Nanobody replacements at a helical surface of FliS

The starting design is a 112-residue nanobody (VHH) that lies against helices of FliS, a flagellar secretion chaperone from Pseudomonadota. Every structure and binding effect described here is a computational prediction, not a measurement.

Target sequence: MNKDAMQAYHQAGISSANYANPHQLILMLMDGALERVAKAKGAILQKALAEKGKHLSNTIMIISGLNDCLDMDAGGELSKNLSELYDYMRRRLLQANLDNDPDALDEVASLLNEIRSAWVAIPRPVQEAHGKNMYRQVAQALAD

Starting design: EVQLVESGGGLVQAGGSLRLSCVASGITLSDRFNAWYRQPPGNERDWVATIYKTFAFYADSVKGRFTVSRDNAKNTLYLQMNSLEPEDTATYYCWDYDADIWGQGTLVTVSS

Predicted structure:
Amino acid sequence: MNKDAMQAYHQAGISSANYANPHQLILMLMDGALERVAKAKGAILQKALAEKGKHLSNTIMIISGLNDCLDMDAGGELSKNLSELYDYMRRRLLQANLDNDPDALDEVASLLNEIRSAWVAIPRPVQEAHGKNMYRQVAQALAD
Amino acid sequence: EVQLVESGGGLVQAGGSLRLSCVASGITLSDRFNAWYRQPPGNERDWVATIYKTFAFYADSVKGRFTVSRDNAKNTLYLQMNSLEPEDTATYYCWDYDADIWGQGTLVTVSS
């Protein structure tokens, strides 16, 4: 988990200096993806296609890192559901890049914000117990 | 043949409610990504809501007022629209991502 998330974080150009635990690192990746989606939407509206491509490529890389951090064996169907949401987001980002489609970016931001909100809501003891319970709580919160 | 057919549109006063339906044939909607879009008169199509299994996601402009749902037994996607505003006037479309199929649309007109 930490190695995959740290690699994605580093490849996206995000500083790693102050991140000591997996919950915080994952939250920073989600924030980084949201920031880049917003910047990509702005770039589409300003017709700055090179900047759009850069931000969308970095967003896809961050979401791939988030997906790689899932534990499919321990999380079962809940981790599979999160993986399918991440896969969908990447496909919508690729479509938005090809079509300069700001509405697909709004959809991706909405999905990622809901996942982020559930991640933030994880109780501290579960965060400190590491791993699979965090993803179970996220999936249960999204089901509401 | 794969089809999506929307219904439930009409004229409603501001503050009112409508429920749109989208009946699917040729595909089973369960466990698929489905969405509602809308196209205001003279404008481009805007994303409204997406549903996947029990997960529902909304555009900021409709969050808290609209609810997307799916009845798997009836193979039907719904959009419950409450607190309607004139800005919600549009043709509403349902969409299936995997088949890349759109319905023909249902017109919603919200008068002041």

Residues are numbered sequentially along each chain, without an antibody numbering scheme. The binder's CDR2 supplies much of the interface, with Y52, K53, F55 and F57 spread across target N81, E84, L85, L111, E114 and L142. F33 in CDR1 rests on target L85 and Y88, while W95 and Y97 in CDR3 cover target Y88, R91 and R92. From the framework, Y37 hydrogen-bonds to target R92, W47 lies on target D106, E107 and S110, and K63 forms a salt bridge with target E114. Each step is made on, and compared with, the best design so far, called the parent sequence.

Step 1. F33S replaces the CDR1 phenylalanine that rests on target L85 and Y88. Predicted affinity is flagged as sharply down, and the parent sequence stays. The variant cannot be placed reliably on the target, so its contacts are unknown. A small polar serine probably leaves this hydrophobic patch poorly covered when nothing else changes.

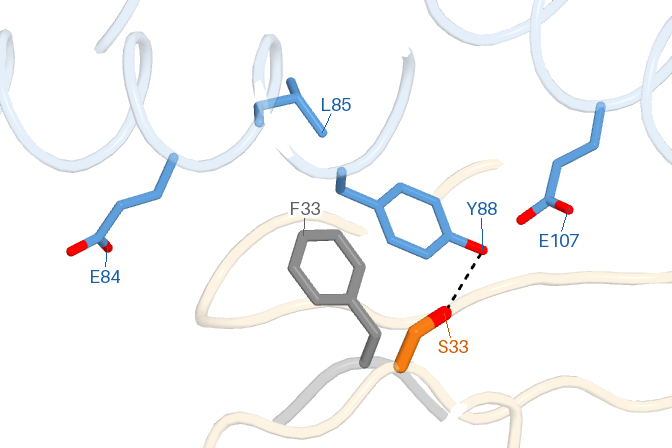
F33S near target E84, L85, Y88 and E107, with the old side chain in gray, the new one in orange and target residues in blue. Here and below, any dashes link polar atoms that lie close in one sampled model; the description keeps to bonds found in a majority of the models.

Step 2. W95Y changes the CDR3 tryptophan that lies against target R92. The computed verdict is strongly detrimental, so W95 is kept. No dependable bound structure emerges. An arginine can lie flat on an aromatic face, and the broad indole may offer it a surface that tyrosine's single ring cannot match.

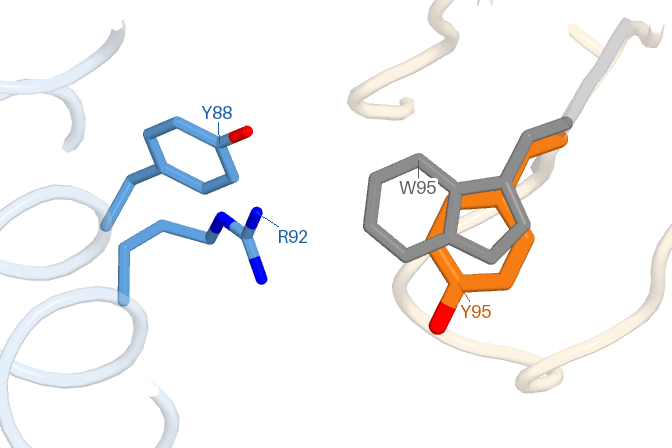
W95Y with target Y88 and R92.

Step 3. F57I alters the CDR2 residue that contacts target L85, L111 and E114. This variant's binding is predicted to be much weaker than that of the parent sequence, and it is dropped. Its placement is uncertain. Isoleucine is still hydrophobic, which suggests that the site depends on the reach and flat shape of the ring.

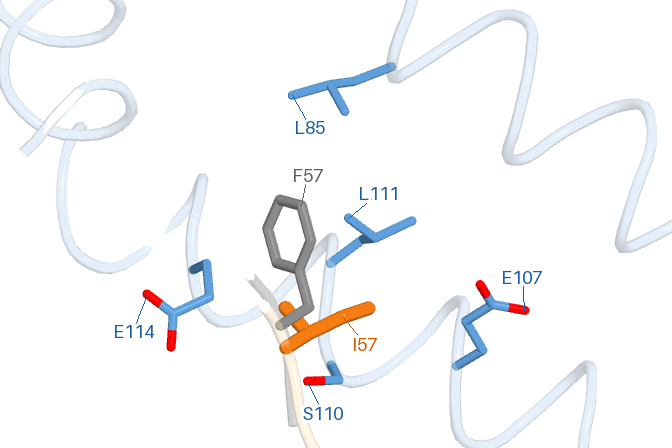
F57I with target L85, E107, S110, L111 and E114.

Step 4. Y52N replaces a CDR2 tyrosine that hydrogen-bonds to target E84 and leans on both E84 and L85. The affinity prediction points steeply down, so Y52 stays. The model settles on no clear complex. Asparagine can form hydrogen bonds, but it is probably too short to reproduce the tyrosine's reach or its cover of L85.

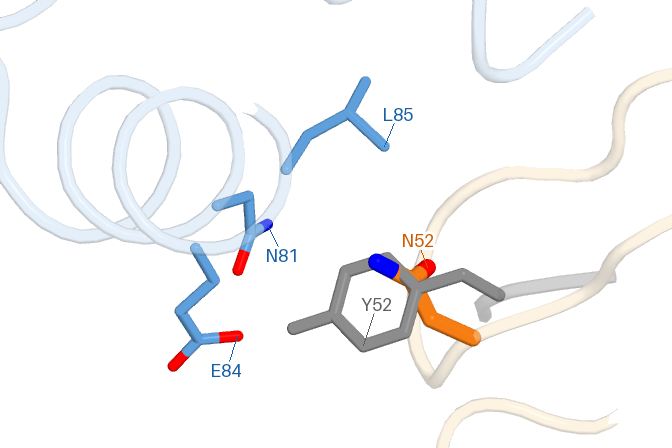
Y52N with target N81, E84 and L85.

Step 5. Y52K puts a positive charge in place of the same tyrosine, beside target E84 and L85. The prediction rates it highly detrimental, and the parent sequence stands. There is no trustworthy structure to inspect. Lysine could in principle pair with E84, but a flexible charged chain appears to be a poor substitute for the rigid phenol.

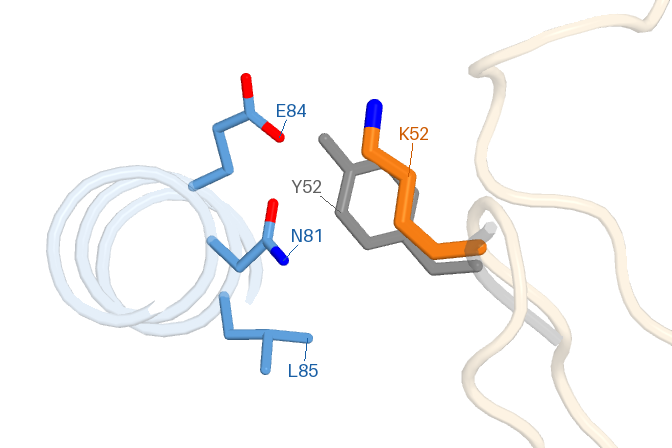
Y52K with target N81, E84 and L85.

Step 6. Y97T changes the CDR3 tyrosine that touches target Y88, R91 and R92 and hydrogen-bonds to R91. Modelled binding is far weaker than for the parent sequence, so Y97 is retained. The bound arrangement is unresolved. Threonine keeps a hydroxyl, but holds it close to the backbone and presumably cannot span the same surface.

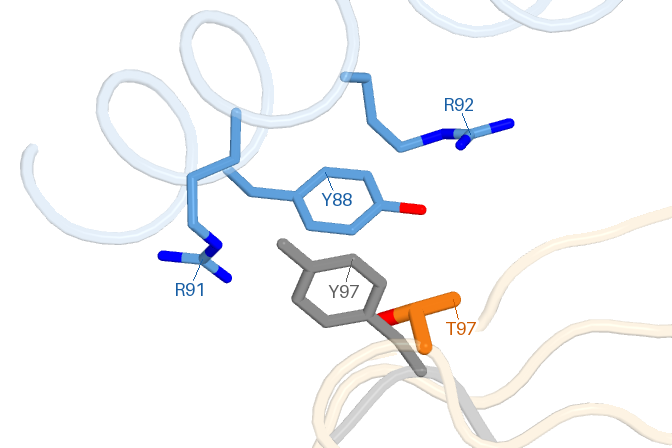
Y97T with target Y88, R91 and R92.

Step 7. A99N replaces a CDR3 alanine that has no lasting contact with the target. Predicted affinity is flagged as up, and the variant becomes the parent sequence. N99 makes no lasting contact either. Elsewhere, binder Y52 gains packing against target N81, while K53 loses its salt bridge to target E84, F55 leaves target L85, and Y97 leaves target R92. These shifts do not explain the gain, though an effect on loop shape is possible.

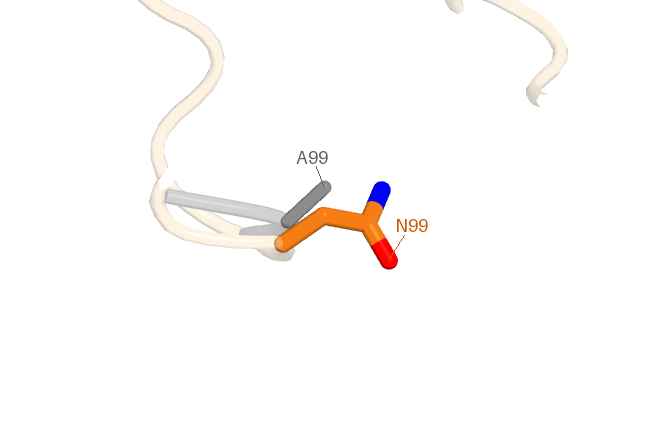
A99N, with no target residue near enough to be drawn.

Step 8. F33P exchanges the CDR1 ring on target L85 and Y88 for proline. The modelled verdict is severely detrimental, and F33 remains. No reliable contacts can be read. Proline has less reach and restricts the backbone, and this parent sequence may be unable to accommodate either difference.

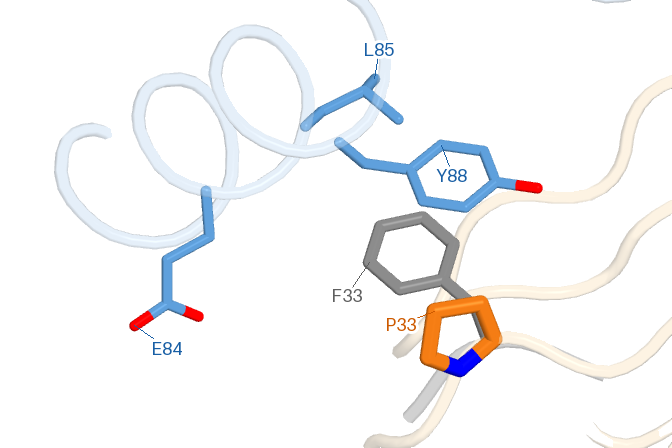
F33P with target E84, L85 and Y88.

Step 9. R32S/F33H/Y52R/W95Y changes all three CDRs. In the parent sequence, R32 forms a salt bridge with target E84, F33 covers target L85 and Y88, and W95 meets target R92. Y52 lies along target N81, E84 and L85, with a hydrogen bond to E84. Computed affinity is far down, and none of the replacements is kept. The variant has no well-defined position on the target. W95Y is already costly alone in step 2, but the loss here cannot be divided among the four.

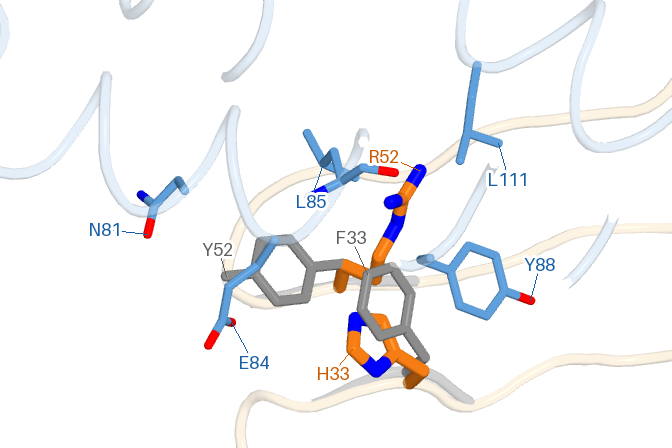
Y52R and F33H, laid onto the parent sequence's pose, with target N81, E84, L85, Y88 and L111.

Step 10. F33Y adds a hydroxyl to the CDR1 ring that contacts target L85 and Y88. The predicted verdict is strongly detrimental, and the parent sequence is unchanged. The complex is too uncertain to show why. The hydroxyl may crowd its neighbours or be buried without a partner, so an aromatic ring alone does not seem sufficient here.

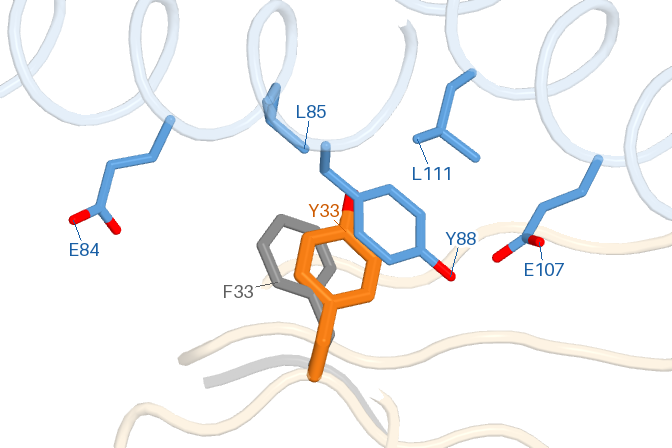
F33Y, laid onto the parent sequence's pose, with target E84, L85, Y88, E107 and L111.

Step 11. A56G removes a methyl group in CDR2, between binder F55 and F57, at a position with no persistent target contact. Binding is predicted to be much stronger than that of the parent sequence, and A56G is carried forward with A99N. G56 also stays off the target, so direct contacts do not account for the result. Glycine allows backbone angles that alanine disfavors and may relieve strain in the turn.

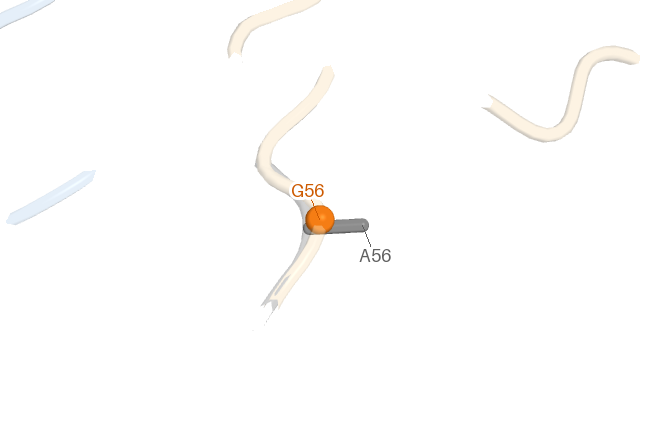
A56G, with no target residue close enough to be shown.

Step 12. F33P is now made on the parent sequence containing G56, where F33 still sits on target L85 and Y88. The predicted affinity flag is sharply down, and the replacement is discarded. As in step 8, no credible bound structure results. Any freedom added by G56 is apparently not enough to accommodate proline in CDR1.

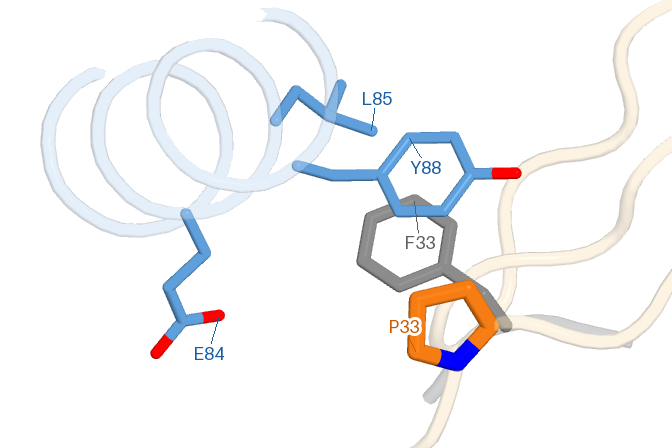
F33P in the G56 background, with target E84, L85 and Y88.

Step 13. Y52F removes the hydroxyl from the CDR2 tyrosine, which now hydrogen-bonds to target N81 and E84 and lies against N81, E84 and L85. The calculation judges it highly detrimental, so Y52 stays. F52 keeps the same packing partners but cannot make the hydrogen bonds, and binder K53 loses a salt bridge to target E77. This suggests that the hydroxyl matters in this parent sequence, where the ring ends among polar side chains.

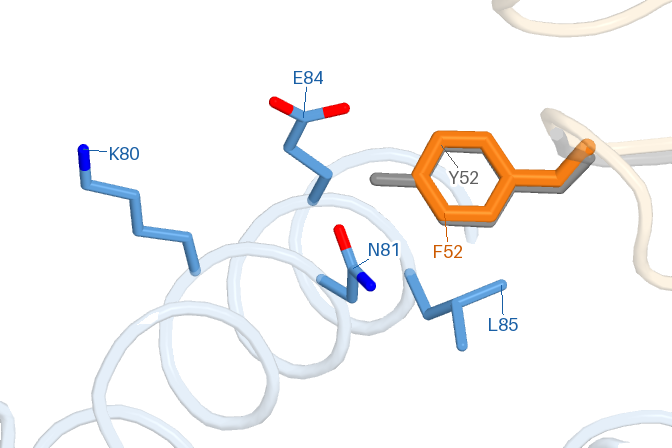
Y52F with target K80, N81, E84 and L85.

Step 14. F55L changes the CDR2 phenylalanine resting on L142 and A143, near the target's C-terminus. Expected binding is on par with that of the parent sequence, which is retained. L55 touches the same two residues, so a nonaromatic hydrophobic side chain seems adequate. The salt bridge from binder K53 to target E77 is lost here too, making it an unlikely main cause of the drop in step 13.

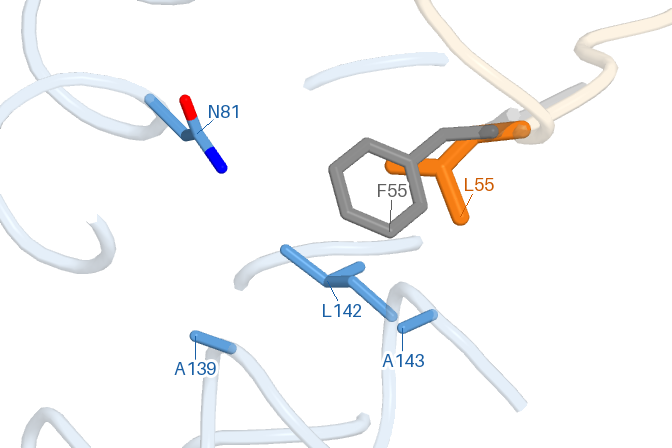
F55L with target N81, A139, L142 and A143.

Step 15. S30E/F33P/T54G/F55L combines two CDR1 replacements with two in CDR2. In the parent sequence, S30 and T54 have no stable target contact, F33 covers target L85 and Y88, and F55 touches target L142 and A143. Predicted affinity is up, and all four are carried forward. E30 and G54 make no stable contact, P33 rests on target Y88, and L55 meets target E114 and L142. Binder W47 gains packing against target D103, as does T50 against target E107. Y52 gains target Y88 while losing its packing on N81 and its hydrogen bond to E84, and K53 loses its bridge to target E77. One reading is that a more flexible CDR2 resettles around the smaller proline, with Y52 helping to cover Y88. No single replacement can be credited: alone, F33P is strongly unfavorable and F55L neutral, while the other two are not tested separately.

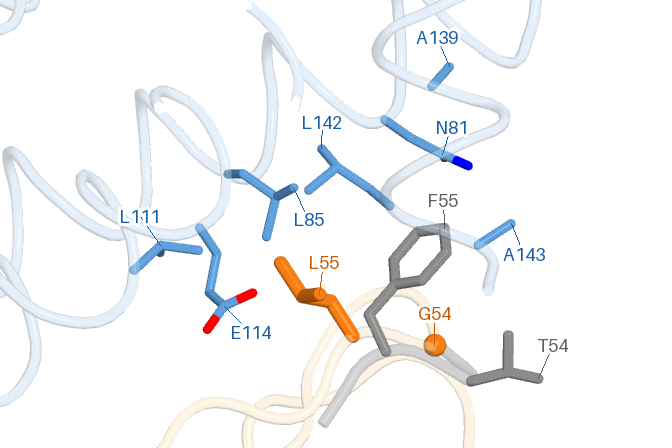
F55L and T54G with target N81, L85, L111, E114, A139, L142 and A143.

The best design overall is the product of step 15, which carries S30E/F33P/T54G/F55L/A56G/A99N. Its interface is modelled with confidence, and its predicted binding is far stronger than that of the starting design.

Final design: EVQLVESGGGLVQAGGSLRLSCVASGITLEDRPNAWYRQPPGNERDWVATIYKGLGFYADSVKGRFTVSRDNAKNTLYLQMNSLEPEDTATYYCWDYDNDIWGQGTLVTVSS

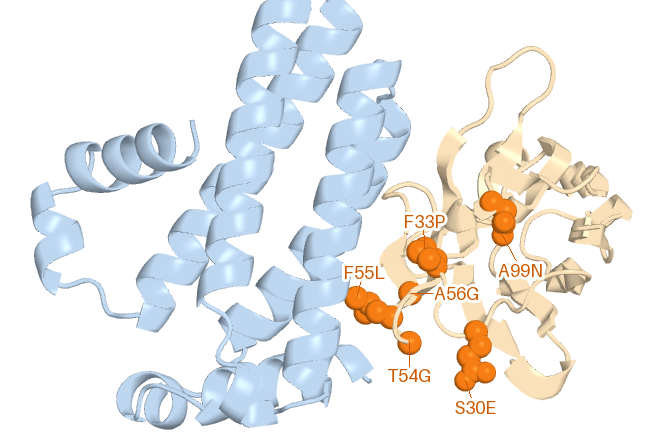
The whole final complex, with the target in pale blue, the binder in pale orange and side chains that differ from the start as orange spheres.

Against this face of FliS, the predictions favor large aromatic side chains at the main contacts. Tryptophan at binder position 95 lies on target R92, tyrosine at 97 spans target Y88, R91 and R92, and phenylalanine at 57 covers target Y88, E107, S110 and L111. Position 52, which ends up on target L85 and Y88, prefers tyrosine to asparagine, lysine and even phenylalanine, although its hydrogen bonds vary between designs. Position 55 accepts either leucine or phenylalanine against target L142. Supporting contacts, never varied here, join binder Y37 to target R92, T50 to E107, K53 to E84, Y58 to S110 and K63 to E114, with binder W47 lying along the target helix from D103 to S110.

The predictions also favor glycine at binder position 56 and asparagine at 99, both away from direct contact. They disfavor smaller side chains at 52, 57, 95 and 97, and a lone change of F33 to serine, tyrosine or proline. Position 33, against target Y88, is best left as phenylalanine unless proline comes with other loop changes, as in S30E/F33P/T54G/F55L.